Serial substitutions in a nanobody modelled against an S24 family peptidase

The target was an S24 family peptidase from Litorimonas; the sequence used may be one domain of it. The binder was a nanobody (VHH), and residues are numbered sequentially along each chain as shown.

Target sequence: MLSAIKVEGDSMSPTLCNGDYIVIIKPRSIRAGLIFVINHPRLGCIVKRLETIGESELWFKGDNPISTSSLKIGPVQQEMLRGRAILAITPKGIKRL

Starting nanobody sequence: QVQLVESGGSLVQPGGSLRLSCAASGRTSSIIEQGWFRQAPGKEREFVAAIENEDGNPNYADSAKGRFTLSRDNTKNTVYLQMNSLKPDDTAVYYCAALAYVKGNDGNVFRVYWGQGTQVTVSS

Structure prediction before any mutation:
């Protein structure tokens, strides 16, 4: 089942801008460089790019260098992943992620 | 290996200011981000501020925005937390943190290093 989620905030700018919609699918592949929606216990529902895969955790970063911090996000467990973002729906059209 | 040494914690009156320092040593070329967390008695350790070593733009917790300024001296591998308009709620042990990479079998693996902490007390 496909789901759509509205992007709020600028942490993934310019890749995703505030007000964009993203289409997510269940994550079948977990690989660095992919974009995920995370149900974070402290930060809520956030969208970030997978930076590195550790022994038992995942490390994420936003694409916007001004408003992202891997230390702020902290280690992410795989069960925290809500979905993988595959498309962005923007005022200028649809783009593949 | 990375070692972190904090300094600058003190007793200060409400409305006062403090500047915390965190010097990193050891394998500092592997550090990608340095920052500060704090822990008040009976509470969980919480994020305060962090800055990436290469891009230099700080990120702040909501409680720190407008009052705290994080800066980094790349030549000394040192981050500074300037804390202004201090409130009693800012009372905590402040811990420096560094996120560093180590090469693993399947690519980079991240590790967080912690300092021993420095006490900040805001009391009249």

All structures here were modelled, and every statement about binding derives from a computed estimate of the interface, not from a measurement.

The first design carried the mutations N57D, A97T and F110I, with the starting nanobody as the reference. In the reference, N57 (CDR2) grazed target I66, A97 (CDR3) grazed target L71, and F110 (CDR3) packed against target E51, T52 and W59. Predicted binding by the N57D/A97T/F110I variant trailed that of the reference by a wide margin. No reliable pose was obtained, so its contacts could not be read. Replacing the aromatic F110 with the smaller isoleucine may have weakened packing near W59, but the three mutations were not separated. The starting nanobody remained the reference.

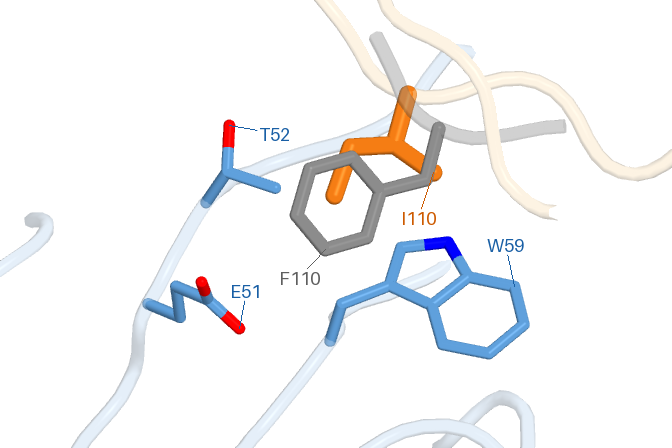
Close-up of F110I, with the old side chain in gray, the new one in orange and target residues E51, T52 and W59 in blue. Here and below, any dashes link polar atoms that lie close in one sampled model; the text follows the consensus of the predictions, so the two can differ.

The next design combined N59T in CDR2 with L99T in CDR3. N59 packed on target T68 and S69 and hydrogen-bonded to K72, while L99 packed on W59 and L71. The N59T/L99T variant should bind the target more tightly than the reference, according to the prediction. T59 kept only packing on K72, and T99 only packing on L71. Elsewhere, binder Y101 gained a hydrogen bond to E51 and W114 packed on W59, but E52 lost its salt bridge with K61. With contacts both gained and lost, the improvement has no clear single cause. Both mutations were carried forward.

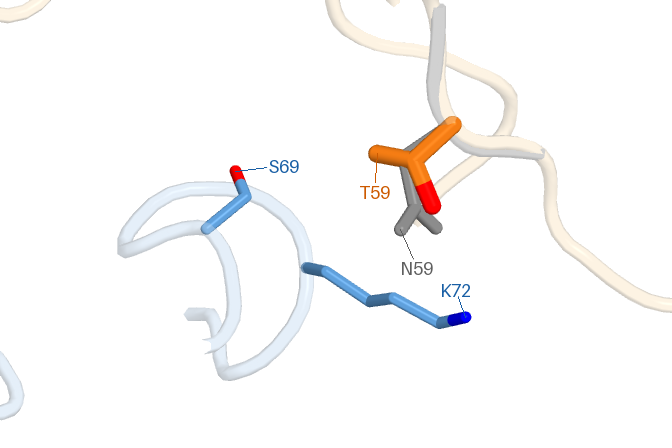
Close-up of N59T, with the old binder laid onto the new pose and target residues S69 and K72 shown.

Three CDR3 mutations followed: T99Y, V109I and V112R. T99 packed on target L71, V112 packed on W59, and V109 had no steady contact with the target. It would seem that T99Y/V109I/V112R leaves predicted affinity for the target higher. The modelled pose shifted. Y99 now hydrogen-bonded to E51 and packed on E51, S69, S70 and L71. R112 formed a salt bridge with E51, hydrogen-bonded to T52 and S70, and packed on W59 and L71. I109 still had no steady contact. A likely reason is that the positive arginine suited the negative E51, although the design does not isolate its share from that of Y99. All three mutations joined the reference.

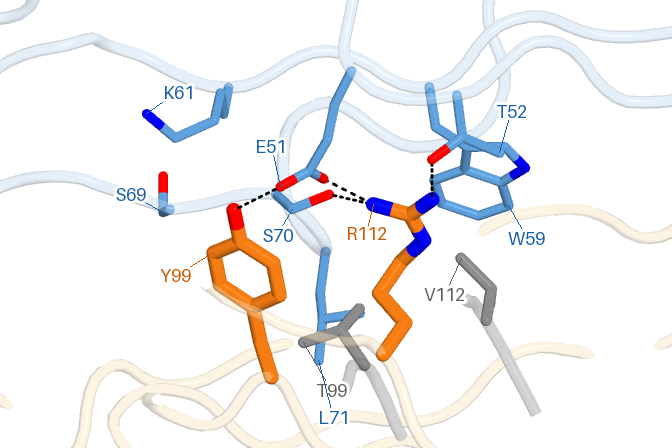
Close-up of T99Y and V112R, with target residues E51, T52, W59, K61, S69, S70 and L71 shown.

E33S (CDR1) and Y99W (CDR3) were then tested together. E33 packed on target S69 and L71, and its side chain hydrogen-bonded to the backbone of S70, L71 and K72. Y99 had the E51 hydrogen bond and the packing described above. In the event of E33S/Y99W, affinity for the target will probably decrease sharply, by the same computed estimate. The model gave no dependable pose. Serine is shorter than glutamate and uncharged, so it may not have replaced the E33 contacts; whether tryptophan at 99 also did harm cannot be told. The reference was unchanged.

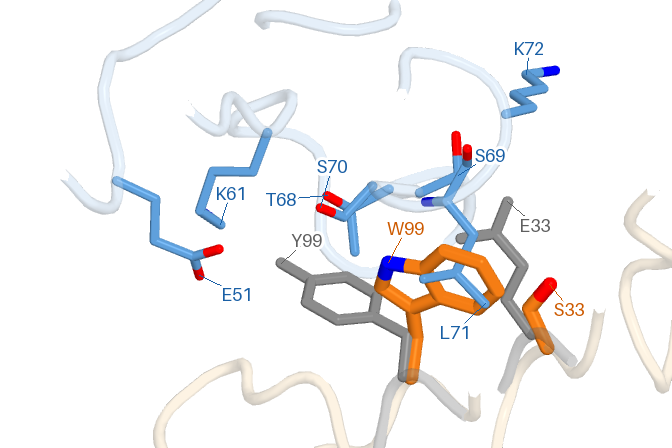
Close-up of Y99W and E33S, with the variant laid onto the earlier design's pose and target residues E51, K61, T68, S69, S70, L71 and K72 shown.

Another design paired A97Y with Y99D, both in CDR3. A97 packed on target L71, and Y99 lay against E51, S69, S70 and L71. Predicted binding by the A97Y/Y99D variant fell far short of that of the reference, and its placement on the target was too uncertain to interpret. Aspartate at 99 would probably have met repulsion from the like-charged E51, while tyrosine at 97 added much bulk; the two effects were not separated. Neither mutation was kept.

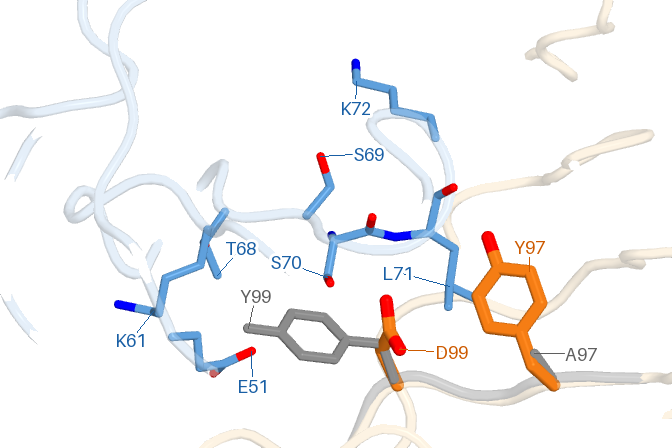
Close-up of Y99D and A97Y, with the variant laid onto the earlier design's pose and target residues E51, K61, T68, S69, S70, L71 and K72 shown.

Y99I and R112G altered two CDR3 residues that both engaged target E51: Y99 through a hydrogen bond and packing, R112 through a salt bridge. R112 also hydrogen-bonded to T52 and S70 and packed on W59 and L71. The Y99I/R112G variant should bind the target much less tightly than the reference, on the computed estimate. It had no trustworthy pose. Isoleucine has no hydroxyl and glycine has no charged side chain, so the polar links to E51 were probably lost. The reference stood.

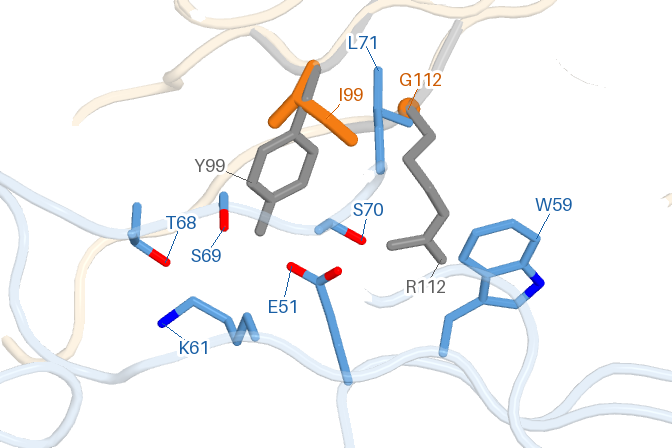
Close-up of Y99I and R112G, with the variant laid onto the earlier design's pose and target residues E51, W59, K61, T68, S69, S70 and L71 shown.

The following design held E52N (CDR2), A97V and Y99T (both CDR3). E52 packed on target S69 and formed a salt bridge with K72, A97 packed on L71, and Y99 contacted E51, S69, S70 and L71. It would seem that E52N/A97V/Y99T leaves predicted affinity for the target far lower. The pose could not be trusted. Asparagine is neutral and could not have kept the salt bridge with K72, which may have contributed, but the three mutations cannot be ranked. None was retained.

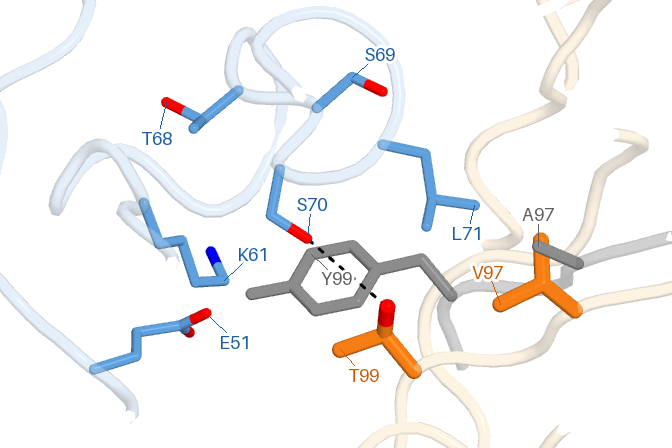
Close-up of Y99T and A97V, with target residues E51, K61, T68, S69, S70 and L71 shown.

A50V (CDR2), A97D and G107N (both CDR3) came next. A50 packed on target L71 and K72, and A97 on L71; G107 had no steady contact. In the event of A50V/A97D/G107N, affinity for the target will probably decrease by a large amount, as modelled. No settled pose emerged. A charged aspartate is poorly suited to the nonpolar L71, a plausible source of trouble, though the other mutations may have shared in it. The reference was left as it was.

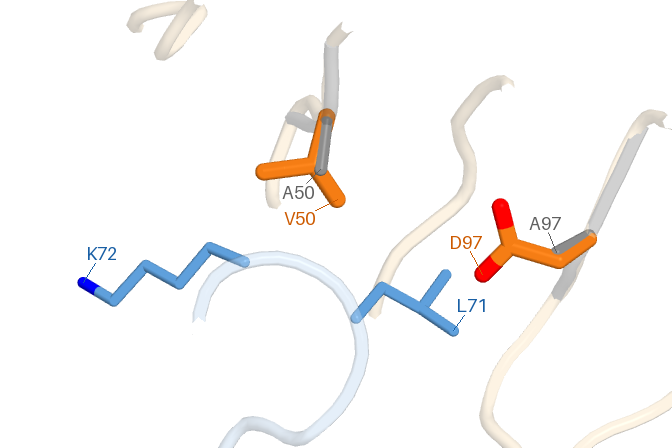
Close-up of A50V and A97D, with the variant laid onto the earlier design's pose and target residues L71 and K72 shown.

G35Y (CDR1) was combined with Y99F (CDR3). G35 only grazed target L71, whereas Y99 hydrogen-bonded to E51 and packed on E51, S69, S70 and L71. Predicted binding by the G35Y/Y99F variant trailed that of the reference by a wide margin, with no usable pose. Phenylalanine retains the aromatic ring but lacks the hydroxyl, and tyrosine is far larger than glycine; either change could have been responsible. The reference was not updated.

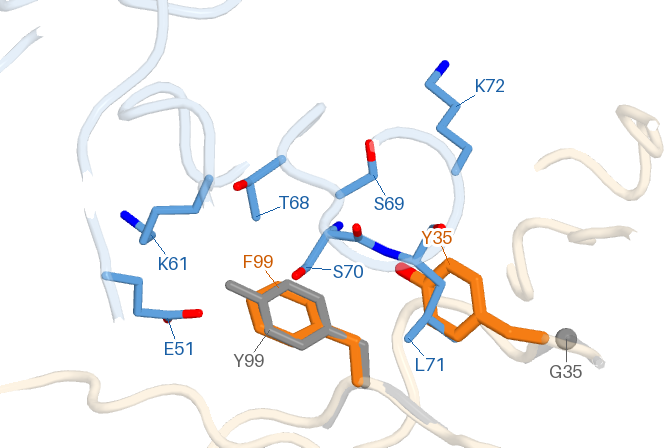
Close-up of Y99F and G35Y, with the variant laid onto the earlier design's pose and target residues E51, K61, T68, S69, S70, L71 and K72 shown.

F110Y and R112P changed two nearby CDR3 positions. F110, since the pose shift, packed on target K61 and T68; R112 held the E51 salt bridge, hydrogen bonds to T52 and S70, and packing on W59 and L71. The F110Y/R112P variant should bind the target much less tightly than the reference, the prediction indicated. Here a shifted pose could be read. Y110 packed on E51 and made a backbone hydrogen bond to T52, but P112 kept only packing on W59. Loss of the arginine's charge probably mattered, since proline cannot form a salt bridge. Both mutations were dropped.

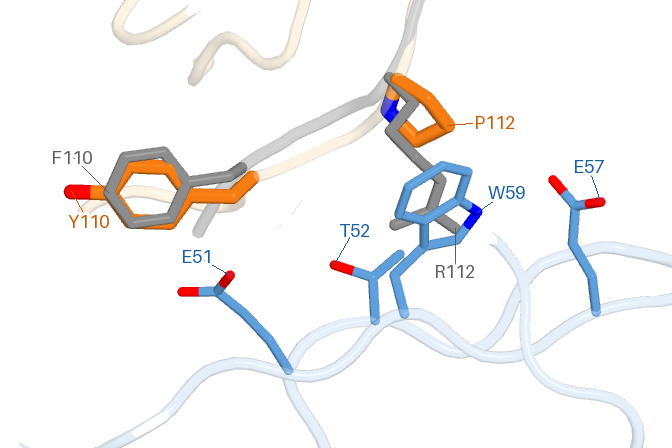
Close-up of R112P and F110Y, with the old binder laid onto the new pose and target residues E51, T52, E57 and W59 shown.

E52N was tried again, now with A97W and Y99Q. In the reference, E52 paired with target K72, A97 packed on L71, and Y99 contacted E51, S69, S70 and L71. It would seem that E52N/A97W/Y99Q leaves predicted affinity for the target much lower. No firm pose was found. Glutamine lacks the aromatic ring of Y99, and asparagine lacks the charge of E52; either loss, or the bulk of W97, may have contributed. The reference carried on unaltered.

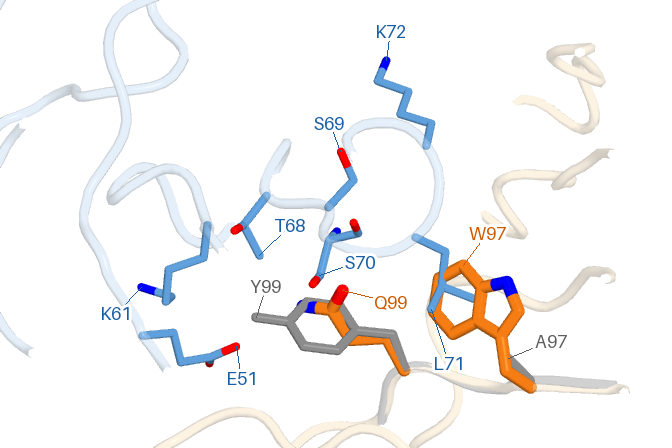
Close-up of Y99Q and A97W, with the variant laid onto the earlier design's pose and target residues E51, K61, T68, S69, S70, L71 and K72 shown.

Q34M (CDR1) and F110L (CDR3) were both exchanges for nonpolar side chains. Q34 only grazed target L71, and F110 packed on K61 and T68. In the event of Q34M/F110L, affinity for the target will probably decrease greatly, on the computed evidence. The pose was not reliable. Leucine lacks the aromatic ring of F110, but the modest contacts at these two positions do not explain so large a drop. Neither mutation was adopted.

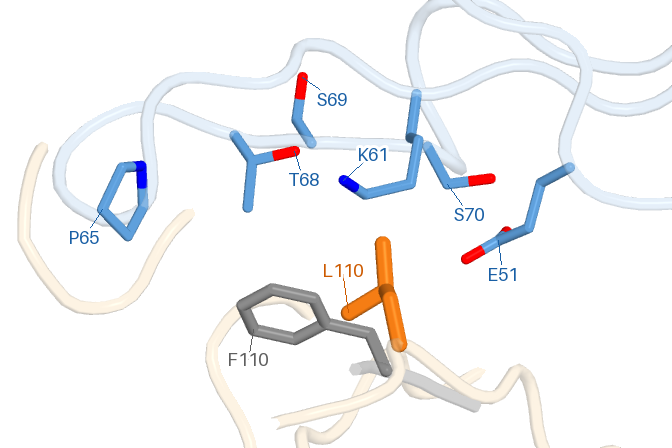
Close-up of F110L, with the variant laid onto the earlier design's pose and target residues E51, K61, P65, T68, S69 and S70 shown.

Q34Y (CDR1) was paired with Y101R (CDR3). Q34 grazed target L71, and Y101 had no steady contact with the target. Predicted binding by the Q34Y/Y101R variant surpassed that of the reference. Y34 still only grazed L71, and R101 came just within reach of P65. These slight contacts do not account for the gain. Both mutations were carried forward.

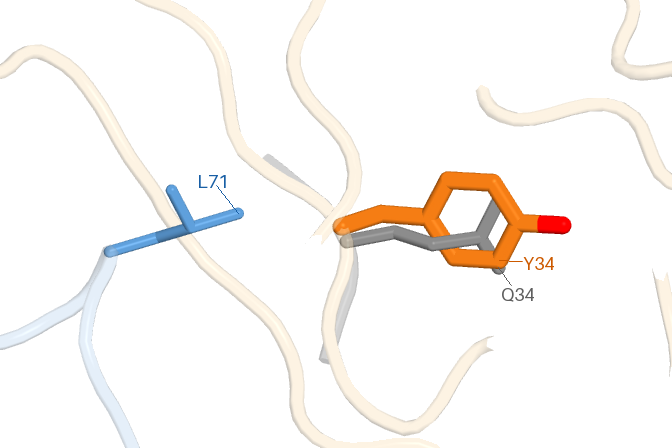
Close-up of Q34Y, with target residue L71 shown.

N108R and R112D again altered CDR3. The N108 side chain hydrogen-bonded to the backbone of target D63, and R112 formed the salt bridge with E51 alongside its other contacts. The N108R/R112D variant should bind the target far less tightly than the reference, by prediction. No pose could be assigned with confidence. Aspartate at 112 would have placed a negative charge where the arginine had paired with the negative E51, so repulsion is a likely factor; the effect of N108R is unknown. The reference was retained.

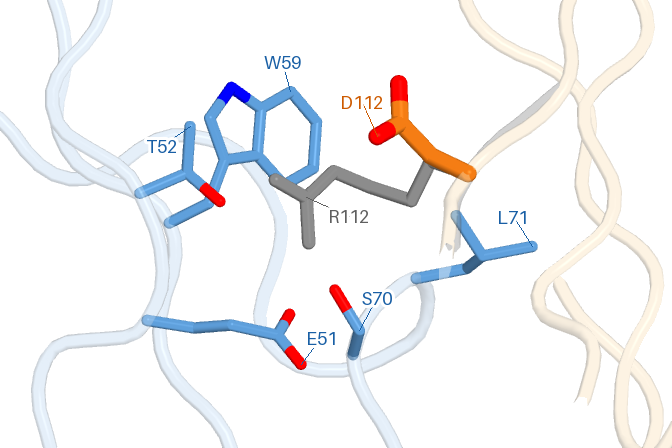
Close-up of R112D, with the variant laid onto the earlier design's pose and target residues E51, T52, W59, S70 and L71 shown.

T28I (CDR1) and F110P (CDR3) were tested next. T28 had no steady contact with the target, and F110 packed on target T68. It would seem that T28I/F110P leaves predicted affinity for the target much lower. I28 also made no steady contact, while P110 packed on E51 instead of T68. Binder F37 lost its packing on W59, and R112 its packing on L71. Proline lacks the aromatic ring of F110, which may have disturbed the surrounding packing. Neither mutation was kept.

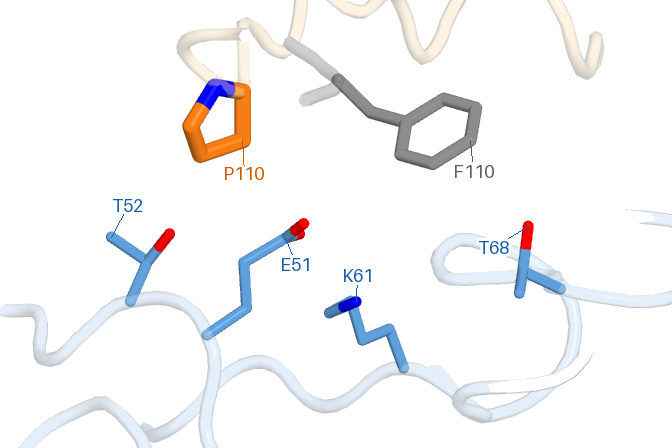
Close-up of F110P, with target residues E51, T52, K61 and T68 shown.

F110P was also combined with N108I. N108 hydrogen-bonded through its side chain to the backbone of target D63, and F110 packed on T68. In the event of N108I/F110P, affinity for the target will probably decrease severely, again as computed. I108 had no steady contact, as expected for a nonpolar side chain that cannot hydrogen-bond, and P110 again packed on E51. R101 gained a salt bridge with E51 but sat close to the like-charged K61, and E52 lost its salt bridge with K72. The reference was not replaced.

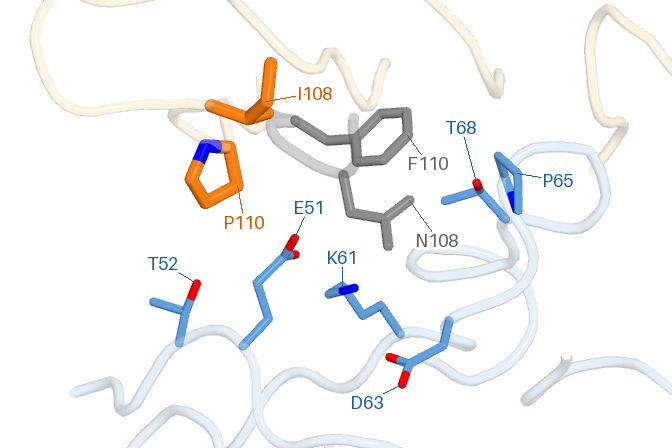
Close-up of F110P and N108I, with target residues E51, T52, K61, D63, P65 and T68 shown.

The best design overall was therefore the Q34Y/Y101R variant, which also carried N59T, T99Y, V109I and V112R. Its predicted binding was far better than that of the starting nanobody, with moderate confidence in the modelled interface.

Final nanobody sequence: QVQLVESGGSLVQPGGSLRLSCAASGRTSSIIEYGWFRQAPGKEREFVAAIENEDGNPTYADSAKGRFTLSRDNTKNTVYLQMNSLKPDDTAVYYCAAYARVKGNDGNIFRRYWGQGTQVTVSS

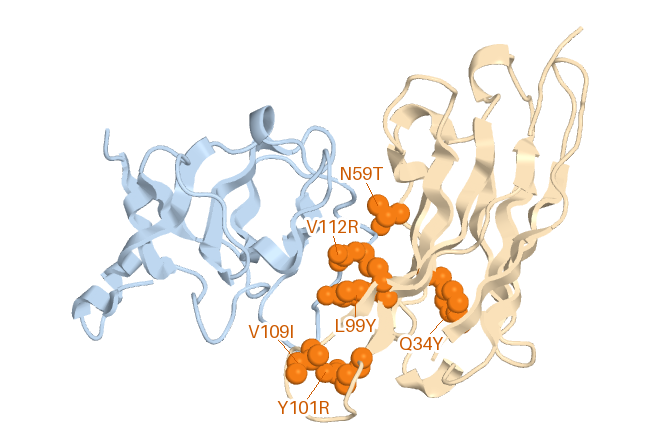
The whole final complex, with the target in pale blue, the binder in pale orange and the side chains that differ from the start as orange spheres.

For this target, the predictions favor a CDR3 that meets E51 with a positive charge and an aromatic residue able to hydrogen-bond. Arginine at 112 fits the first role: valine preceded it in a weaker reference, and designs with glycine, proline or aspartate there all fared far worse. Tyrosine at 99 fits the second; tryptophan, phenylalanine, isoleucine, threonine, glutamine and aspartate all appeared in much weaker designs, though always beside other mutations. Phenylalanine is favored at 110, where isoleucine, leucine, tyrosine and proline accompanied large losses, proline with two different partners. A small alanine is favored at 97 against L71, and a polar asparagine at 108 near D63. Glutamate is favored at 33, where it reaches the backbone of S70, L71 and K72, and at 52, where its negative charge suits K72. These preferences remain tentative, because every design combined mutations. What to avoid is clearer in chemical terms: negative charge facing E51, loss of the acid facing K72, and bulk or charge at 97 against L71. The benefits of N59T, Q34Y and Y101R are not explained by their contacts and are best treated as particular to this design.